Designing a minibinder against a Paraburkholderia DUF2190 family protein

Target, the DUF2190 family protein: MQNFIQKGSTLTFTLATAVASGQLVMVGALPCVAQGPYPANVEGEYRCVGVYEFPAAAADTAKAGAAAYFDGEKIVVEGDVCVGIYVADKAVNSSVARVRLNGVAMPPVAAG

Starting binder: SNSYVEMLIEDPGFARQVMAKAVYLKDAAERRGSKLARRIYEEILRQLEEAYREAQSDDSPDAQQFRRDYEAFRAAQ

Modelled complex:
Amino acid sequence: MQNFIQKGSTLTFTLATAVASGQLVMVGALPCVAQGPYPANVEGEYRCVGVYEFPAAAADTAKAGAAAYFDGEKIVVEGDVCVGIYVADKAVNSSVARVRLNGVAMPPVAAG
Amino acid sequence: SNSYVEMLIEDPGFARQVMAKAVYLKDAAERRGSKLARRIYEEILRQLEEAYREAQSDDSPDAQQFRRDYEAFRAAQ
Repeated sequence: MQNFIQKGSTLTFTLATAVASGQLVMVGALPCVAQGPYPANVEGEYRCVGVYEFPAAAADTAKAGAAAYFDGEKIVVEGDVCVGIYVADKAVNSSVARVRLNGVAMPPVAAG
Repeated sequence: SNSYVEMLIEDPGFARQVMAKAVYLKDAAERRGSKLARRIYEEILRQLEEAYREAQSDDSPDAQQFRRDYEAFRAAQ
């Protein structure tokens, strides 16, 4: 079991907007988490893999394994920008969701 | 943002996934009017174009594959 890796992969980006530590942001197609607070136009370190808790729409419910979307501020169960999957059930009235980021992967789609 | 451009050129699998996601986001922007999907789509196009320009002088197998994939992607637009 366990292979590993830990905080391995951080990537370096300079973004045009300021970010807070732990903030989910899109870098192109890639959902990333800021590893610290950075002003606009200052180089920072980001992680684009892993499991994180993010703000989520309180009214949504989701089962573990469902695709998780990002609306620009919070995780939503239905949306246009997939950022990963829920790794635990998200109950109604919870203001957070636990999500595994999956890089640039598309939402799961049944084979047609 | 330069790390992202390097990833596009150096990892054809990543670049193809980015292109597939761009197609999905373009559709979301057009069908549902999503401003977020449109902004991300437009940023992806800019980054792909920058990567294509940088890849022109790179004869590595990965850069050659990226150029072919990008050209196929643009032709399908």

All structures and effects on binding here are computed, reflecting a prediction model's judgment of the interface rather than any measurement.

1. Problem: Binder K21, in helix 2, hydrogen-bonds to the target backbone at A29 and C82, while E43, in helix 3, touches target G28. What does K21→N/E43→T do? Solution: It is predicted to bind far more weakly than the starting design, which remains the incumbent, or best so far. No reliable pose emerges. Both side chains are shorter and less helix-friendly, and either could be responsible.

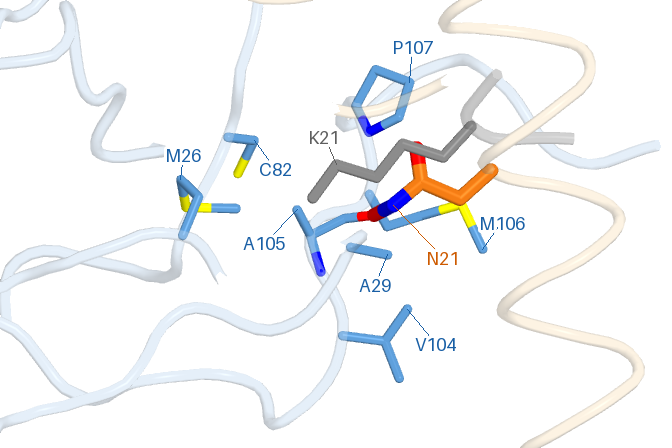
K21→N near target A29, C82 and V104, with the old side chain gray, the new one orange and target residues blue. Here and below, any dashes link polar atoms that lie close in one sampled model; the text counts only contacts that most of the models share.

2. Problem: Binder Q17 and K21 both lean on target V104. How does Q17→T/K21→Y fare? Solution: It scores below the incumbent. T17 still touches V104, and Y21 reaches target A105 through P107, but the A29 and C82 hydrogen bonds go, as does binder S34's bond to target D80. The ring may displace neighboring contacts.

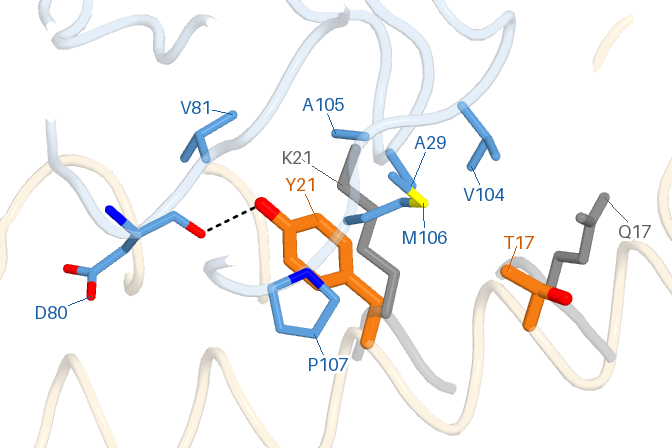
Q17→T/K21→Y near target A29, D80 and V104.

3. Problem: Binder Y4 meets target V27 and A29, I44 covers G28 and A29, Q47 grazes G28, and S57 has no steady partner. What follows from Y4→N/I44→T/Q47→F/S57→G? Solution: It is predicted to be beneficial and becomes the incumbent. N4 touches target F13 and V27, T44 hydrogen-bonds to the A29 backbone, and F47 covers V27 and G28. Pairing exposed backbone while covering nonpolar surface plausibly helps, though no mutation is isolated.

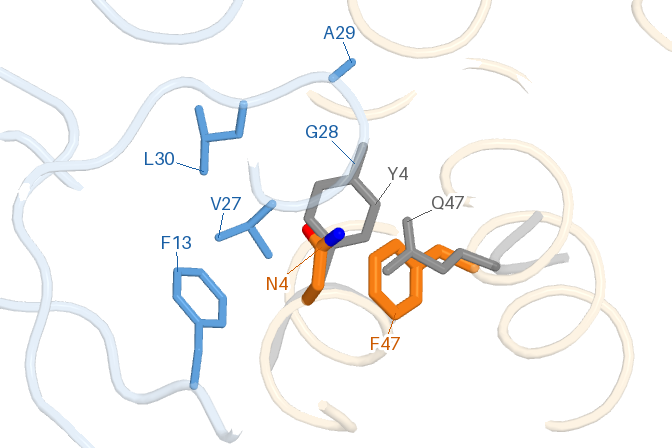
Y4→N/Q47→F near target F13, V27 and G28.

4. Problem: Binder S1 brushes target F13 and T14, S3 bonds to the T12 backbone, and K21 to the C82 and A105 backbone. What about S1→A/S3→L/K21→T? Solution: It scores far below the incumbent. L3 touches F13 but has no hydroxyl for T12, and T21 keeps the A105 bond without reaching C82. Those missing bonds may contribute.

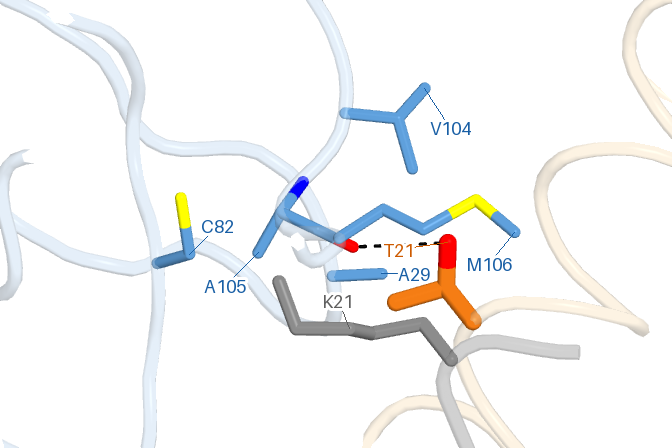
K21→T near target A29, C82 and A105.

5. Problem: Binder N4 touches target F13 and V27, F47 covers V27 and G28, and G13 has no steady contact. Does N4→Y/G13→E/F47→L change the prediction? Solution: It is predicted to be neutral, so the incumbent stays. Y4 adds target L30, L47 shifts to F13, and E13 finds no partner. One set of nonpolar contacts seems to replace another.

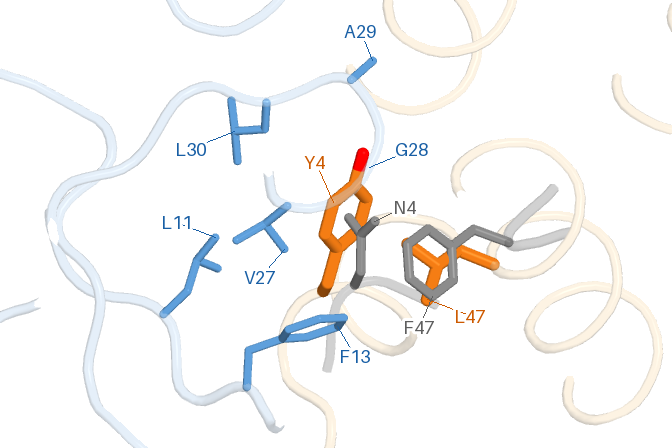
N4→Y/F47→L near target F13, V27 and L30.

6. Problem: Binder S3 and T44 bond to the target backbone at T12 and A29, while L36 and I40 share target V81. What does S3→E/L36→R/I40→L/T44→M bring? Solution: It is predicted to be strongly deleterious, with no dependable pose. Two hydroxyls vanish and a charge arrives beside nonpolar V81, offering several possible causes.

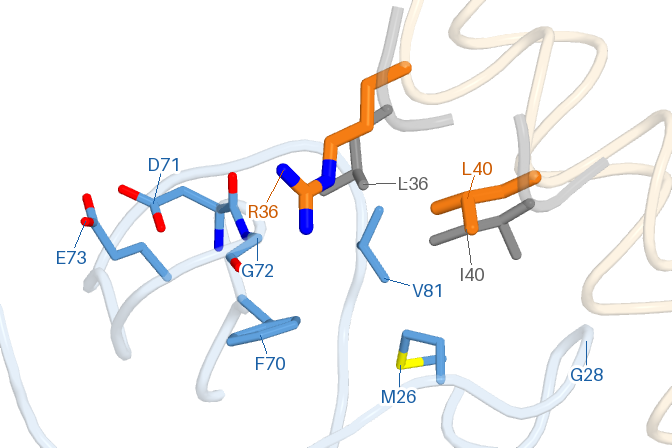
L36→R/I40→L, overlaid on the incumbent's pose, near target M26, D71 and V81.

7. Problem: Binder F14 rests against target L30 and V104, and E43 bonds to the G28 backbone. How does F14→H/E43→I compare? Solution: It is expected to hurt badly, and its placement is uncertain. Histidine is more polar than its nonpolar partners would likely favor, and isoleucine's side chain cannot hydrogen-bond.

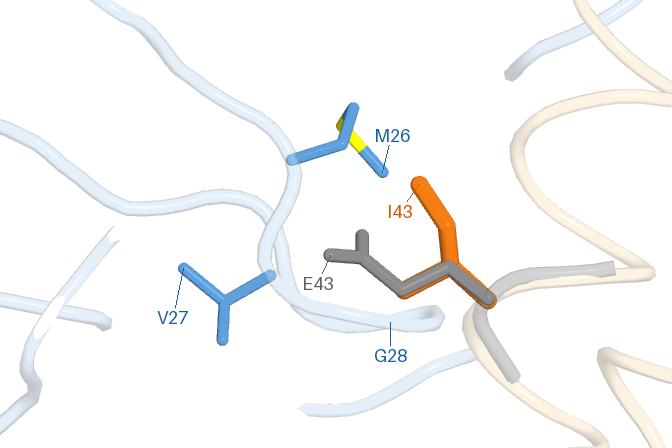
E43→I near target M26, V27 and G28.

8. Problem: Binder V18 grazes target A29 and V104, while K21 lies along V104 through M106 and bonds to C82 and A105. What happens with V18→I/K21→A? Solution: It is predicted to bind more tightly and becomes the incumbent. I18 settles against V104, A21 makes only light contact, and binder A20 gains target M106. Lysine's bonds thus appear dispensable here, perhaps because helix-friendly alanine lets its neighbors fit better.

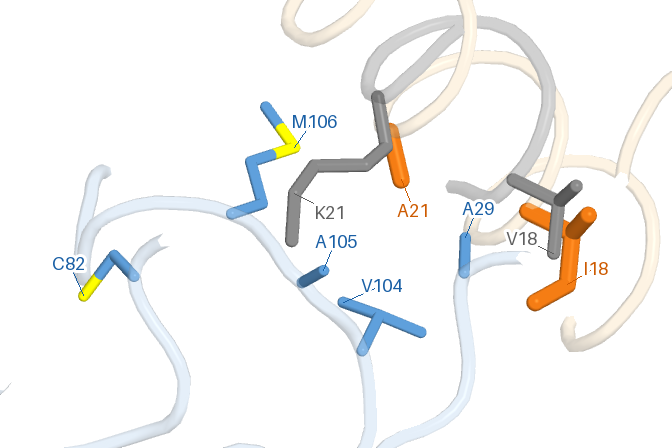
V18→I/K21→A near target A29, V104 and M106.

9. Problem: Binder N2 touches target F13 and bonds to the T14 backbone, while Q17 meets target Q2 and V104. Where does N2→H/Q17→N land? Solution: It scores below the incumbent. H2 merely brushes target T12, and N17 skims V104 and M106. The lost bond or the shorter reach could explain this.

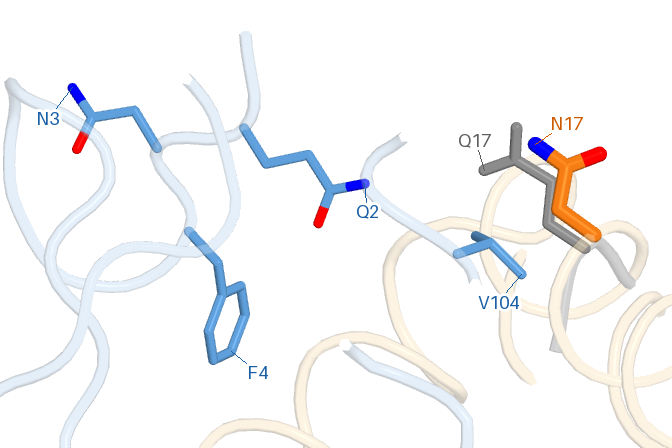
Q17→N near target Q2 and V104.

10. Problem: Binder A21 sits lightly against target A29 and V104 through M106, and I40 contacts M26, G28 and V81. What comes of A21→W/I40→M? Solution: It is predicted to bind far worse and yields no trustworthy pose. Tryptophan may crowd the interface, or flexible methionine may fit less well than isoleucine.

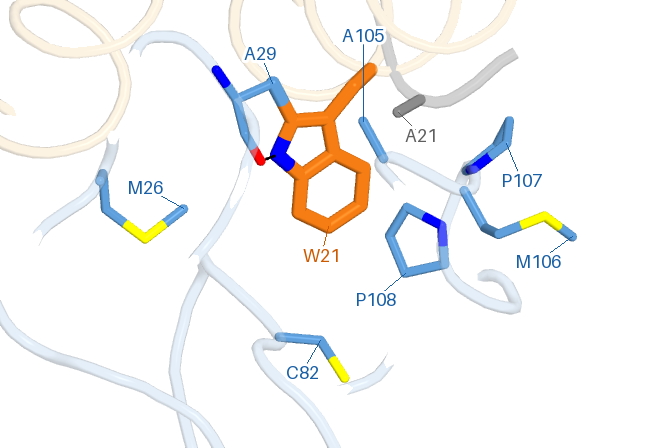
A21→W near target A29, C82 and M106.

11. Problem: Binder D11, in a loop, has no steady partner, while Y24 bonds to the target D80 backbone and touches P107. What is the effect of D11→V/Y24→M? Solution: It is expected to hurt greatly. V11 grazes target F4, and M24 touches M106 and P107 but loses the D80 bond. That loss, or an altered loop, may matter.

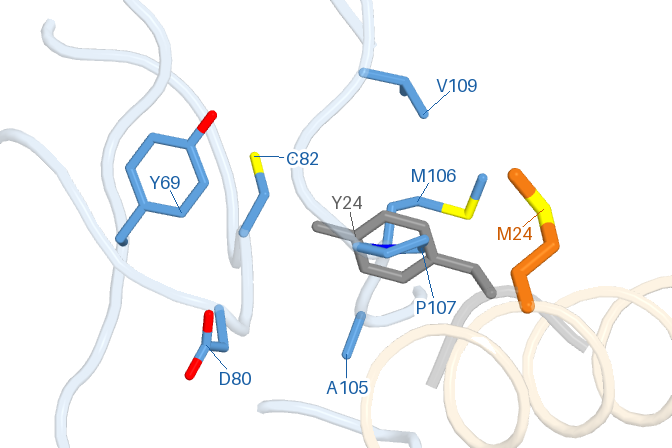
Y24→M near target D80, M106 and P107.

12. Problem: Neither binder R31, in helix 2, nor E54, in helix 3, steadily contacts the target. Does R31→K/E54→R matter? Solution: It scores above the incumbent and replaces it. Neither new residue gains a target partner, so the contacts do not explain the result.

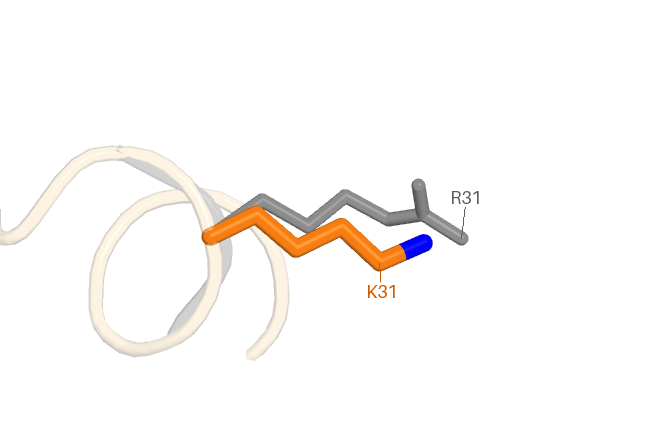
R31→K, with no target residue close enough to be drawn.

13. Problem: Binder S3 touches target L11 and hydrogen-bonds to T12, and F14 touches L30. How does S3→A/F14→Y do? Solution: It is predicted to bind more weakly. Y14 retains L30, but A3 loses the T12 bonds and binder N2 releases target F13 and T14. The binder's N-terminus probably loosens.

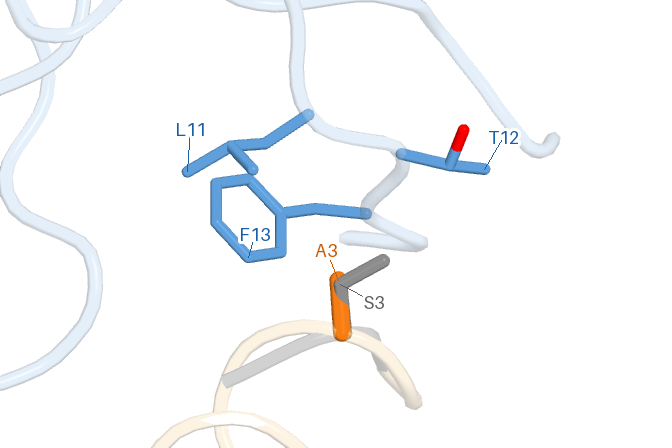
S3→A near target L11, T12 and F13.

14. Problem: Binder N4 touches target F13, I18 meets A29 and V104, and F47 covers V27 and G28. What results from N4→G/I18→L/F47→L? Solution: It is expected to help and becomes the incumbent. Binder G4 and N2 now pair backbone to backbone with target T12, L18 meets A29 and L30, and L47 meets F13. Glycine may let the chain approach this target strand, though the mutations share the credit.

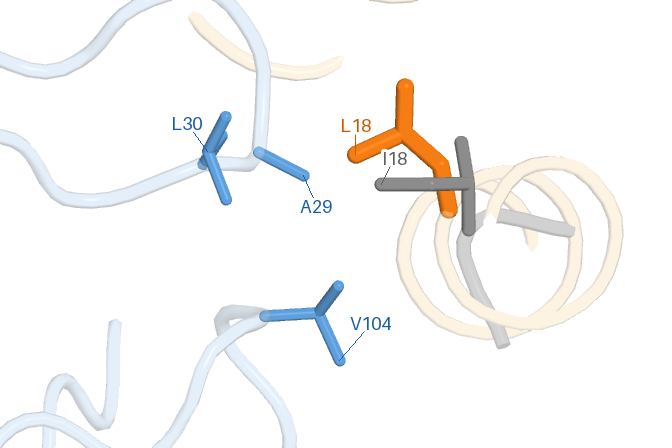
I18→L near target A29, L30 and V104.

15. Problem: Binder S3 now only brushes target T12, while G4 pairs with its backbone. What does S3→E/G4→Y do? Solution: It is predicted to be strongly deleterious. E3 bonds to T12 and Y4 contacts target F13, V27 and L30, yet both backbone pairings disappear, along with binder L18's contact with L30. The added contacts apparently cannot compensate.

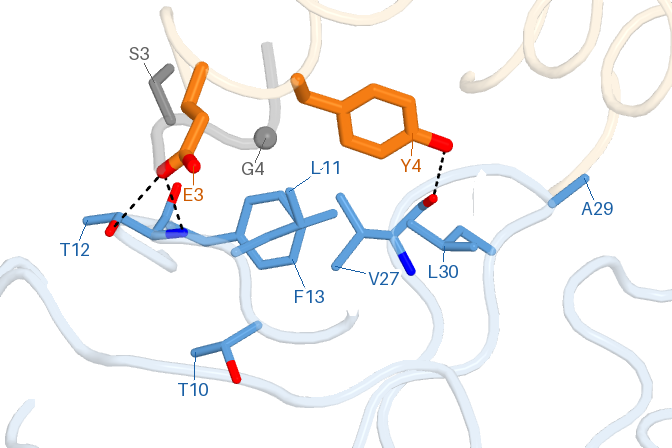
S3→E/G4→Y near target T12, F13 and V27.

16. Problem: Binder S3 grazes target T12, and L36 lies against D71, G72 and V81. What about S3→F/L36→Y? Solution: It scores far below the incumbent. F3 reaches target F13 and V27, and Y36 adds a bond to the G72 backbone, but binder N2 loses T12 and I40 loses V81. The rings may push their neighbors away.

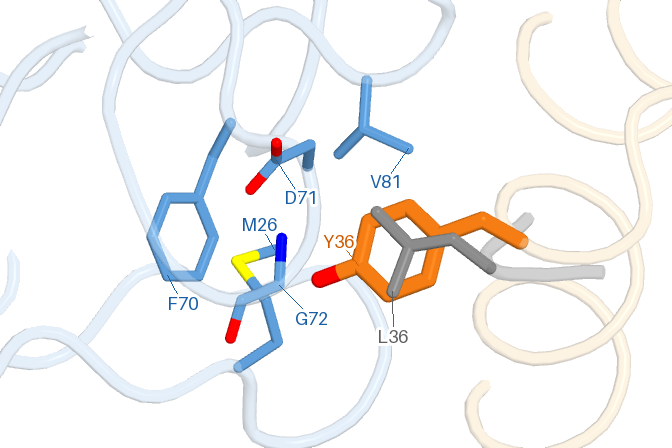
L36→Y near target D71, G72 and V81.

17. Problem: Binder G4 and T44 bond to the target backbone at T12 and A29, A28 skims D80, and E10 has no steady contact. How does G4→A/E10→R/A28→Y/T44→I fare? Solution: It is predicted to bind far worse, without a credible pose. Crowding at 4 or 28, or losing threonine's hydroxyl, are plausible causes.

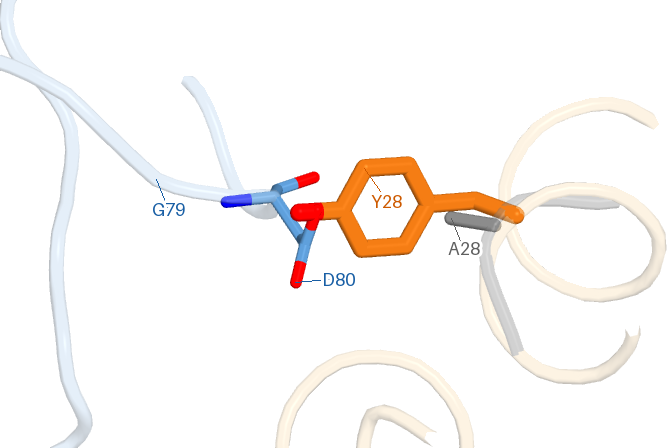
A28→Y, overlaid on the incumbent's pose, near target G79 and D80.

18. Problem: Binder G4 pairs with target T12, D11 grazes target Q2, and R74, in helix 4, has no steady partner. What follows from G4→Y/D11→N/R74→K? Solution: It is expected to hurt severely. N11 touches target F4, and Y4 trades the T12 pairing for F13, V27 and L30, while binder L18 again loses L30. Tyrosine, tolerated in mutant 5, may compete with the newer L18.

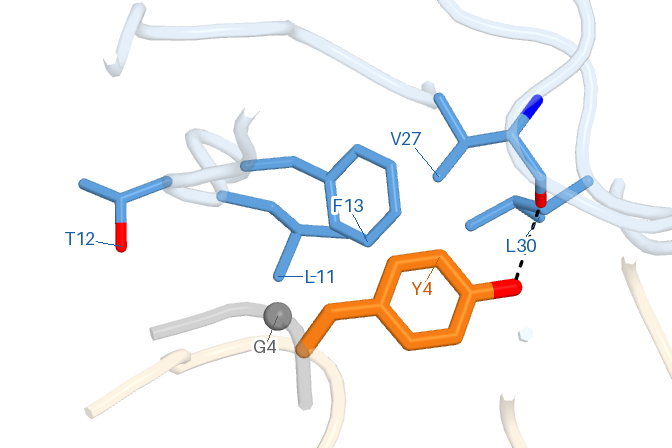
G4→Y near target T12, V27 and L30.

The best design is mutant 14, which builds on mutants 3, 8 and 12. It scores far above the start, with a confidently predicted interface.

Final binder: SNSGVEMLIEDPGFARQLMAAAVYLKDAAEKRGSKLARRIYEETLRLLEEAYRRAQGDDSPDAQQFRRDYEAFRAAQ

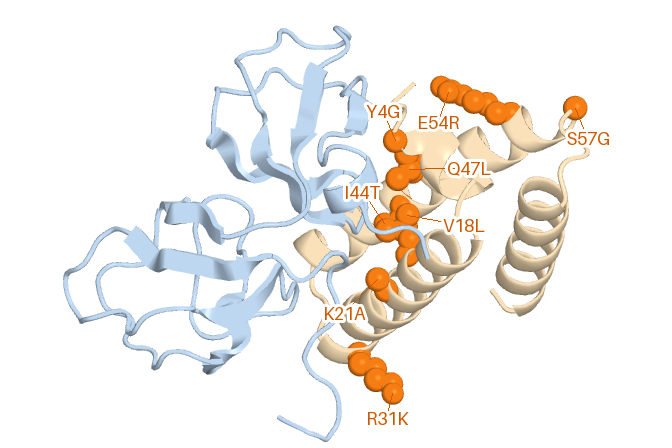
The final complex, with the target pale blue, the binder pale orange and side chains that differ from the start as orange spheres.

For this target, the predictions favor nonpolar contacts framed by hydrogen bonds to its backbone. Binder N2 and G4 pair with target T12, and T44's hydroxyl reaches A29. Hydrophobic side chains cover the surface between: binder M7 on target L11, F14 on F4 and L30, L18 on A29 and L30, L25 on A29, L47 on F13, and L36 and I40 around V81. Binder Q17, A21 and Y24 line the target's V104 through P107 stretch, while R32 forms a salt bridge and S34 a hydrogen bond with target D80.

The predictions disfavor replacing binder S3 or I40, putting rings at 21 or 36, placing branched threonine or isoleucine at 43, and restoring tyrosine at 4 once the backbone pairing forms. At 21, only alanine appears in an improved mutant, and size alone does not explain why. Because mutations always come in groups, these preferences remain inferences.